Designing a nanobody against a DUF3263 protein

The target is a DUF3263 domain-containing protein from Nocardioidaceae.

Target sequence: MLSVRDHMTLRLASAHYRYPARREADVHELLAMSPTLFWRHVHTLLDSPAALAAYPREVNRLRRLREQRRGARRAT

Starting nanobody, numbered sequentially along the chain: QVQLVESGGGLVQPGGSLRLSCAASGFTLSRYVMNWYRQVPGQGLEWVTSIGRSGTTLYADSVKGRFTVSRDNPKSTVSLQMNSLKPEDTGVYYCMAMAITPGLSDHWGQGTQVTVSS

Co-folded model of the target and the binder:
């Protein structure tokens, strides 16, 4: 089952932000997380069956982005 | 001591509206991120909406555009305006104060029943 913080995390990660700094400000206001801690929590949630069940479109999109970054990191 | 008390629930027809209120006592509401959850029959506890200390809001997709959360820190209250209600909105609605500062604890209300039935 997803906590309040988990819901907020997935919602903030999947929302469209014109500027990344605005997402960081909302993350700070709502979760008191640094960008590093926030994205680590996002990536932990992407492996959660509960997160996939609740946010299937968002989780699948974020998983694809994670796979792209993992590929780029290995290439360097 | 510390309390969150929800009110404003009731029976309403589909398409109707309700306004829920959540009143805090025994703690400083303005220091918390405030949340609404609901317990829907046959489904687990479902997050509905959150409102930050400076007013940033987030909504579950299932309620976005129909529900509006607001807070009145001087009155120590949070409100949830629910419009265009559907039978799937039926459930017990809980107010929750989420601590984002070390040393503070989360607080939960006891809930108010919302029934949307034709």
């Amino acid at each position: 089952m997803l906590s309040v913080r988990d819901h907020m995390t997935l919602r903030l990660a999947s929302a469209h932000y014109r500027y990344p700094a605005r997402r960081e400000a909302d993350v700070h206001e709502l979760l008191a997380m640094s960008p590093t801690l926030f994205w680590r929590h996002v990536h932990t949630l992407l492996d959660s069956p509960a997160a996939l069940a609740a946010y299937p479109r968002e989780v699948n999109r974020l998983r694809r982005l994670r796979e792209q970054r993992r590929g780029a990191r290995r290439a360097t | 001591q510390v309390q969150l008390v929800e009110s404003g629930g009731g029976l309403v027809q589909p398409g109707g509206s309700l306004r829920l209120s959540c009143a805090a006592s025994g703690f400083t509401l303005s220091r918390y991120v405030m949340n609404w959850y609901r317990q829907v029959p046959g489904q687990g506890l479902e997050w509905v909406t959150s409102i930050g200390r400076s007013g940033t809001t987030l909504y579950a997709d299932s309620v976005k555009g129909r529900f509006t959360v607001s807070r009145d820190n001087p009155k120590s209250t949070v409100s949830l305006q629910m419009n265009s209600l559907k039978p799937e909105d039926t459930g017990v609605y809980y107010c929750m104060a989420m601590a984002i500062t070390p040393g503070l604890s989360d607080h939960w209300g006891q809930g108010t029943q919302v029934t949307v039935s034709s």

All structures and outcomes here are computed rather than measured, with each effect judged by comparing predicted interfaces.

The first design makes the mutations Ser54Arg/Ile100Leu in the nanobody. Ser54, in CDR2, hydrogen-bonds to target Glu29 through both backbone and side chain, while Ile100, in CDR3, only grazes the target from Glu29 to Ala32. Carrying this pair, the binder is predicted to attach more firmly, and the design becomes the parent sequence. Arg54 keeps the backbone bond and lies against Glu29, and Leu100 settles onto target Leu30, Leu31 and Ala32. Leucine branches farther from the backbone than isoleucine, which may suit this hydrophobic patch, though either mutation could account for the gain.

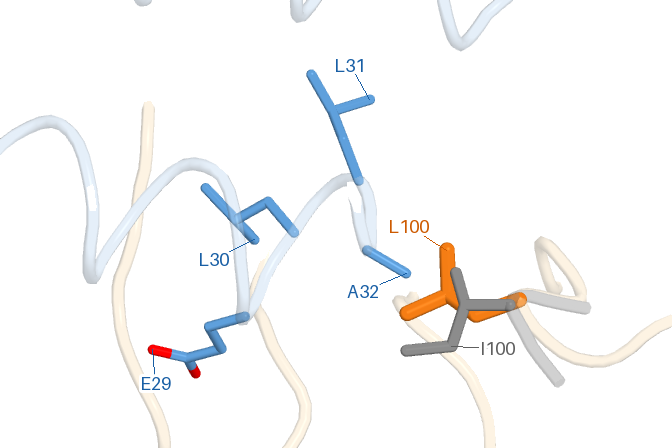
Ile100Leu beside target Glu29, Leu30, Leu31 and Ala32, with the old side chain in gray, the new one in orange and target residues in blue. Dashes in these pictures mark polar contacts in a single prediction; the text goes by what most predictions agree on, which may be fewer bonds.

Leu104Asp puts a negative charge at a CDR3 position where leucine has no lasting contact with the target. The variant is expected to bind about as well as the parent sequence, which stays unchanged. Asp104 finds no steady partner either, so the swap seems to neither add nor remove anything at the interface.

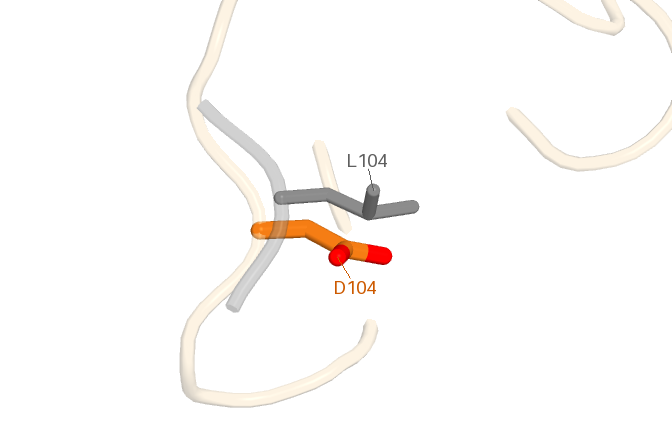
Leu104Asp, with no target residue near enough to be drawn.

Arg54Lys/Leu100Phe replaces the arginine resting on target Glu29 and the leucine covering target Leu30, Leu31 and Ala32. If tested, it is predicted to come out behind the parent sequence, and it is dropped. Lys54 makes the same contacts as arginine, and Phe100 covers the same patch plus Glu29. The contacts do not explain the loss, although a flat ring may fit less comfortably than leucine.

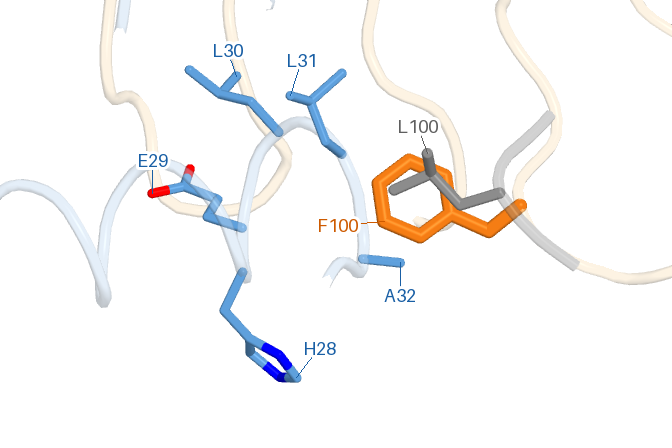
Leu100Phe with the target stretch from His28 to Ala32.

Leu58Ile reshapes a CDR2 side chain that leans on target Leu12 and Leu30. With this mutation, the binder is predicted to attach about as firmly as before, so Leu58 stays. Ile58 touches target Arg11 and Leu12, and exchanging Leu30 for Arg11 appears to be a roughly even trade.

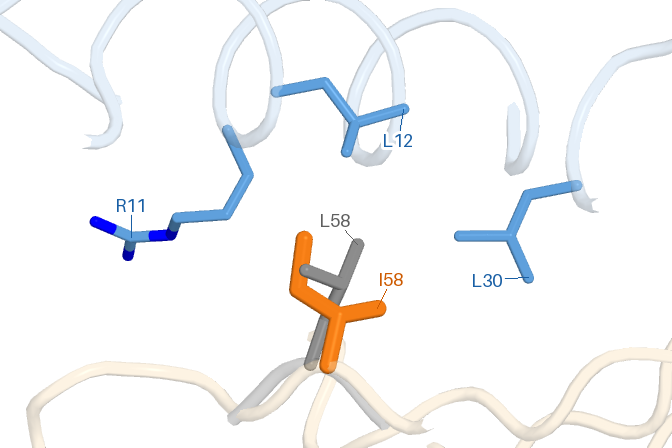
Leu58Ile near target Arg11, Leu12 and Leu30.

Gly52Tyr/Leu58Val also changes CDR2. Gly52 just brushes target Glu29 and Leu30, and Leu58 sits against target Leu12 and Leu30. This variant is expected to bind far less tightly than the parent sequence and is discarded. No reliable pose emerges, so there are no new contacts to read. A tyrosine may crowd the loop where it approaches Glu29, but its effect cannot be separated here from that of the valine.

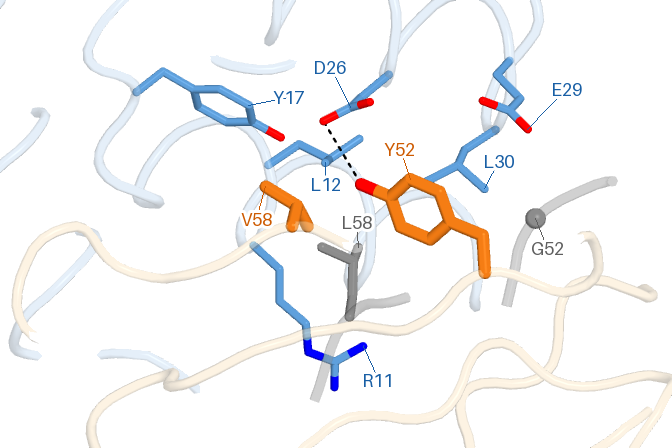
Gly52Tyr/Leu58Val among target Arg11, Leu12, Tyr17, Asp26, Glu29 and Leu30.

Arg31Asp/Asp106Lys reverses two charges. Arg31, in CDR1, has no stable target contact, while Asp106, in CDR3, forms a salt bridge with target Arg5. In a test, this design is predicted to finish ahead, and it becomes the parent sequence. Neither new residue holds on to the target. Binder Ser50 now meets target Met8 as binder Met98 leaves it, and binder Ala99 loses its backbone hydrogen bond to Arg5. These contacts offer no clear explanation for the gain, and neither mutation can take the credit alone.

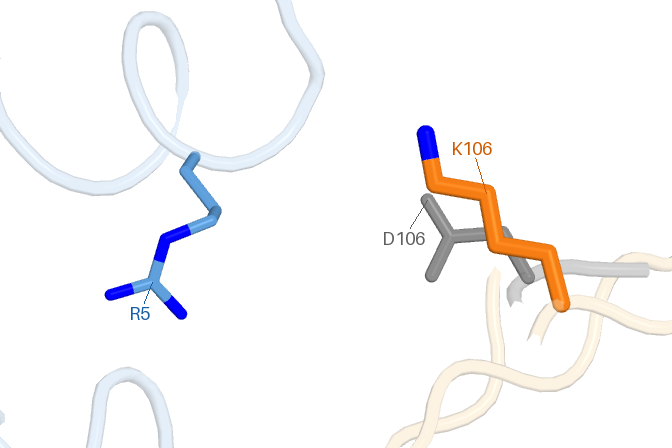
Asp106Lys with target Arg5.

Gly52Leu/Tyr59Thr alters two CDR2 residues that touch the target only lightly, Gly52 at target Glu29 and Leu30, and Tyr59 at target Arg11. Carrying both, the binder is predicted to attach much less firmly, and neither is kept. Its position on the target is uncertain. Both designs that enlarge Gly52 have now ended this way, suggesting there is little room for a bulky side chain, though each includes a second mutation.

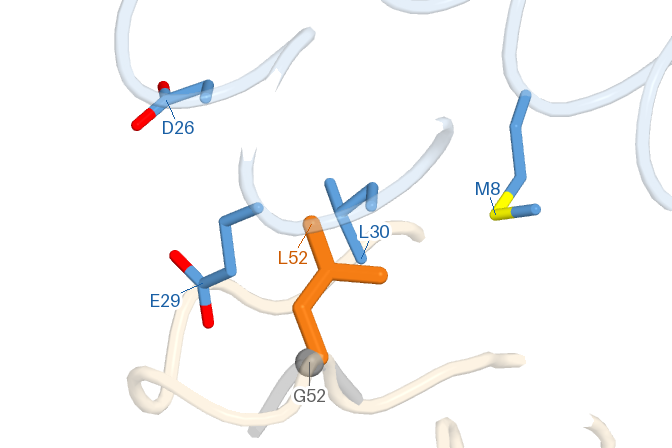
Gly52Leu, laid onto the earlier design's pose, with target Met8, Asp26, Glu29 and Leu30.

Leu104Asp is now made in the current parent sequence, where Leu104 skims target Arg5. The variant is expected to bind more tightly and takes over as the parent sequence. Asp104 lies against Arg5 and forms a salt bridge with it, while binder Val33 gains contact with target Met8. The same mutation made little difference when binder Asp106 was already paired with Arg5. With lysine at 106, the arginine is probably free to take a new partner, which shows how a mutation's value can depend on its neighbours.

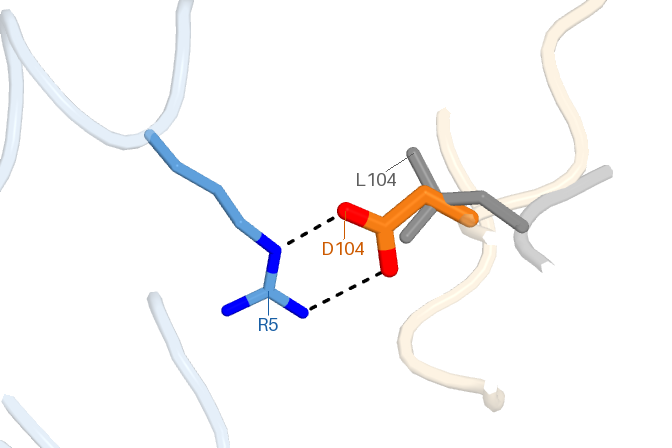
Leu104Asp with target Arg5.

Leu29Phe/Leu58Phe introduces two aromatic rings. The binder's Leu29, in CDR1, makes no persistent contact, whereas Leu58 now nestles among target Met8, Arg11, Leu12 and Leu30. If tested, the pair is predicted to trail the parent sequence, so it is set aside. Phe58 keeps those partners and adds target Ala15, but packing shifts elsewhere. Some contacts appear, while binder Val33, Tyr37 and Trp47 stop packing against target Met8, Val4 and His7, respectively. The larger ring may nudge the interface out of place, though Phe29 could also contribute.

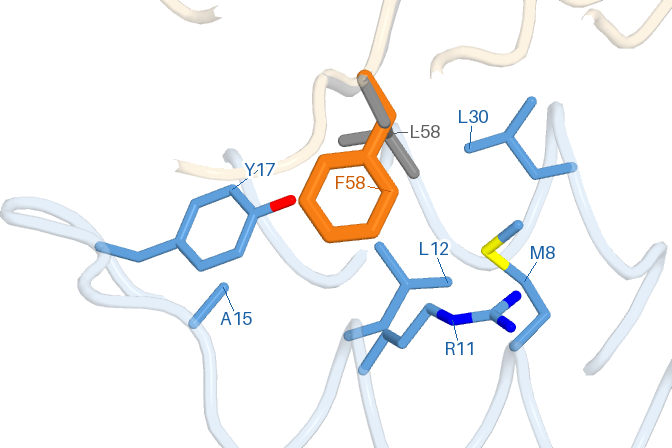
Leu58Phe, with the old binder laid onto the new pose, near target Met8, Arg11, Leu12, Ala15, Tyr17 and Leu30.

Leu100Ile/Asp104Leu restores two starting residues, replacing the leucine on target Leu30, Leu31 and Ala32 and the aspartate paired with target Arg5. With these mutations, the binder is predicted to hold on far less firmly, and the parent sequence stands. Ile100 reaches only Ala32, and Leu104 has no steady partner. Binder Met98 picks up contact with Arg5, apparently too little to offset losing both hydrophobic packing and a salt bridge.

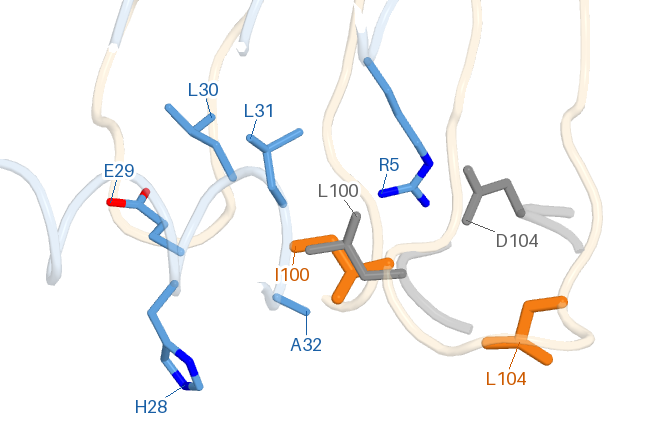
Leu100Ile/Asp104Leu with target Arg5 and His28 through Ala32.

Leu100Tyr/Asp104Asn changes the same two contacts, on the target's Leu30 to Ala32 patch and at its Arg5. The variant is expected to bind less tightly than the parent sequence and is not retained. Tyr100 hydrogen-bonds to target His28 and rests on His28, Glu29 and Ala32, leaving both target leucines. Asn104, similar to aspartate in shape but uncharged, lets go of Arg5. The new hydrogen bonds seem not to repay those losses.

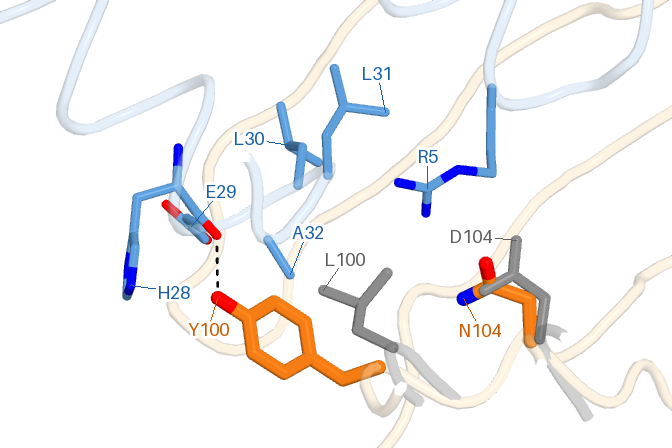
Leu100Tyr/Asp104Asn with target Arg5 and His28 through Ala32.

Val33Tyr enlarges a CDR1 residue that touches target Met8 and Leu30. Put to the test, it is predicted to fall far behind the parent sequence, so valine stays. The modelled complex is too uncertain to give contacts. Because this mutation comes alone, the loss belongs to position 33, most likely because a tyrosine ring cannot fit the space a compact valine fills.

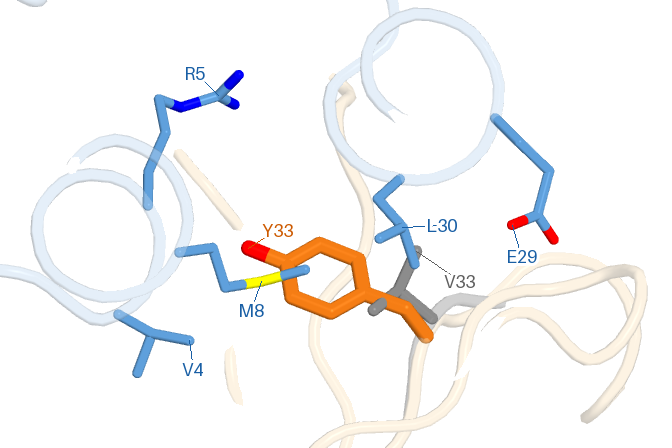
Val33Tyr among target Val4, Arg5, Met8, Glu29 and Leu30.

Leu58Val/Asp104Leu shortens the side chain lying among target Met8, Arg11, Leu12 and Leu30 and removes the charge facing target Arg5. Carrying the pair, the binder is predicted to attach less firmly, and the design is dropped. Val58 reaches only Arg11, while Leu104 touches Arg5 but cannot form a salt bridge. Valine looks too short to fill its site, although undoing the earlier gain at 104 could explain the decline by itself.

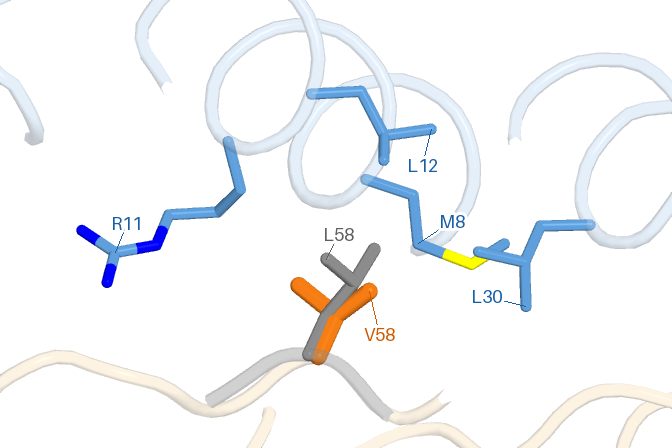
Leu58Val near target Met8, Arg11, Leu12 and Leu30.

Thr56Tyr/Leu100Phe spans two loops. In CDR2, Thr56 contacts target Asp26 and Leu30 and hydrogen-bonds to target Glu29 through backbone and side chain. In CDR3, Leu100 covers target Leu30, Leu31 and Ala32. The variant is expected to bind much less tightly than the parent sequence and is discarded. It has no dependable pose. An earlier design with Phe100 still docked, which casts suspicion on replacing the small, hydrogen-bonding threonine, though the backgrounds differ.

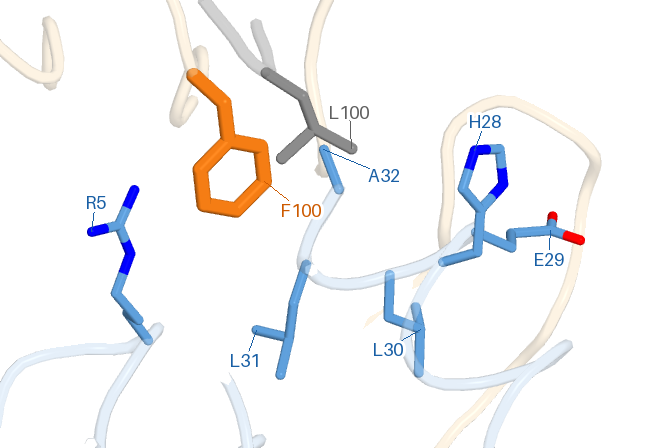
Leu100Phe with target Arg5 and His28 through Ala32.

Met96Leu exchanges one hydrophobic residue for another at the base of CDR3, where methionine presses against target Val4. If tested, it is predicted to come out far behind the parent sequence, and Met96 is kept. Leu96 hardly reaches Val4, and packing is also lost between binder Leu100 and target Leu30 and between binder Asp104 and target Arg5. Methionine's longer, unbranched chain may both reach the target and help position the rest of the loop.

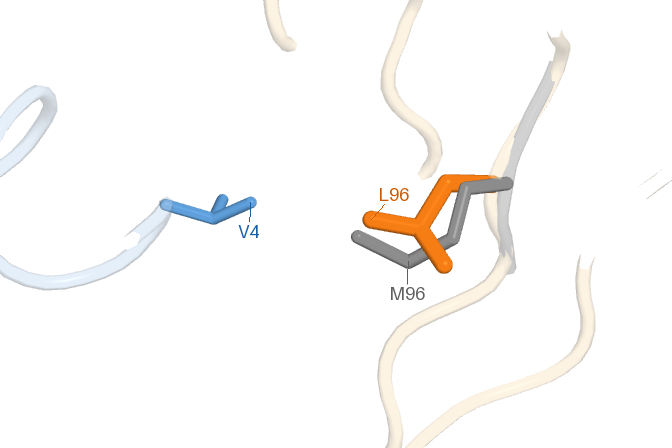
Met96Leu with target Val4.

Tyr59Phe/Leu100Gln removes a hydroxyl from Tyr59, whose backbone now hydrogen-bonds to target Arg11, and puts a polar residue where leucine meets target Leu30, Leu31 and Ala32. With both mutations, the binder is predicted to attach less firmly, so neither is carried forward. Phe59 preserves the backbone bond. Gln100 hydrogen-bonds to target Arg5 and Glu29 but gives up the hydrophobic patch, and binder Asp104 loses its salt bridge. Glutamine is the likelier cause, although it is not tested alone.

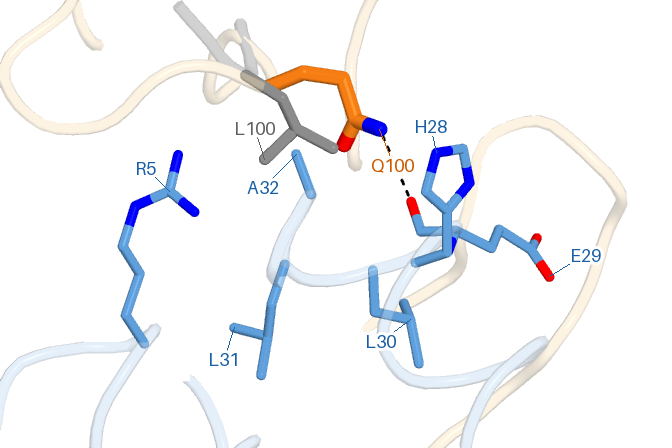
Leu100Gln with target Arg5 and His28 through Ala32.

Asp104Leu/Lys106Asp moves the negative charge in CDR3 back to its starting place. Beforehand, Asp104 pairs with target Arg5 and Lys106 lightly brushes target Val4. The variant is expected to bind far less tightly than the parent sequence and is not kept. Leu104 disengages and Asp106 takes over the salt bridge. Binder Met98 and Ala99 regain earlier contacts, while binder Val33 and Ser50 leave target Met8 and binder Thr56 leaves target Leu30. Both arrangements offer Arg5 an aspartate, so the difference may lie in how each seats the rest of the nanobody.

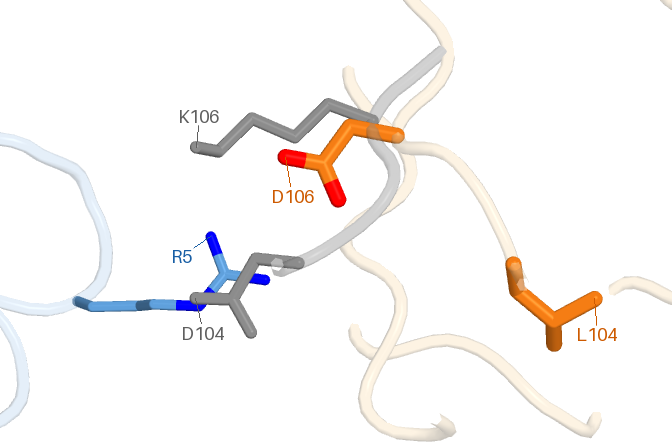
Asp104Leu/Lys106Asp with target Arg5, the old binder laid onto the new pose.

The best design overall carries Arg31Asp/Ser54Arg/Ile100Leu/Leu104Asp/Asp106Lys. It is predicted to bind far better than the starting nanobody, and its interface is modelled with confidence.

Final sequence: QVQLVESGGGLVQPGGSLRLSCAASGFTLSDYVMNWYRQVPGQGLEWVTSIGRRGTTLYADSVKGRFTVSRDNPKSTVSLQMNSLKPEDTGVYYCMAMALTPGDSKHWGQGTQVTVSS

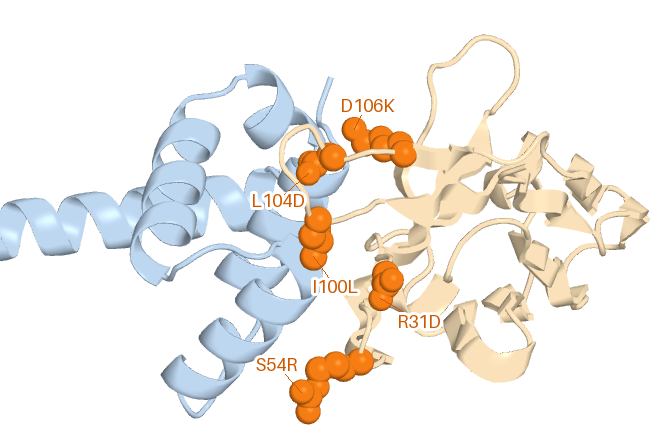
The whole final complex, with the target in pale blue, the binder in pale orange and side chains that differ from the start as orange spheres.

For this target, the predictions favor closely fitted hydrophobic side chains: a compact valine at binder position 33 against target Met8 and Leu30, methionine at 96 against target Val4, and leucine at 100 across target Leu30, Leu31 and Ala32. Position 58, facing target Leu12, suits leucine, with isoleucine about equal where it is tried.

Around that core, they favor a CDR2 loop whose residues 53 to 56 hydrogen-bond to target Glu29 through the backbone, with glycine kept at 52 and threonine at 56. Target Arg5 is best met by aspartate at binder position 104, in a design with lysine at 106. The binder's Tyr37, Trp47 and Asp61 also engage target Val4, His7 and Arg11, but are never varied.

The predictions argue against bulk at binder position 33, leucine at 96 and removing the charge at 104. On the less direct evidence of paired mutations, they also disfavor large residues at 52, 56 and 58, and aromatic or polar ones at 100. Across these designs, extra contacts are a poorer guide than whether a side chain's shape and charge suit its place.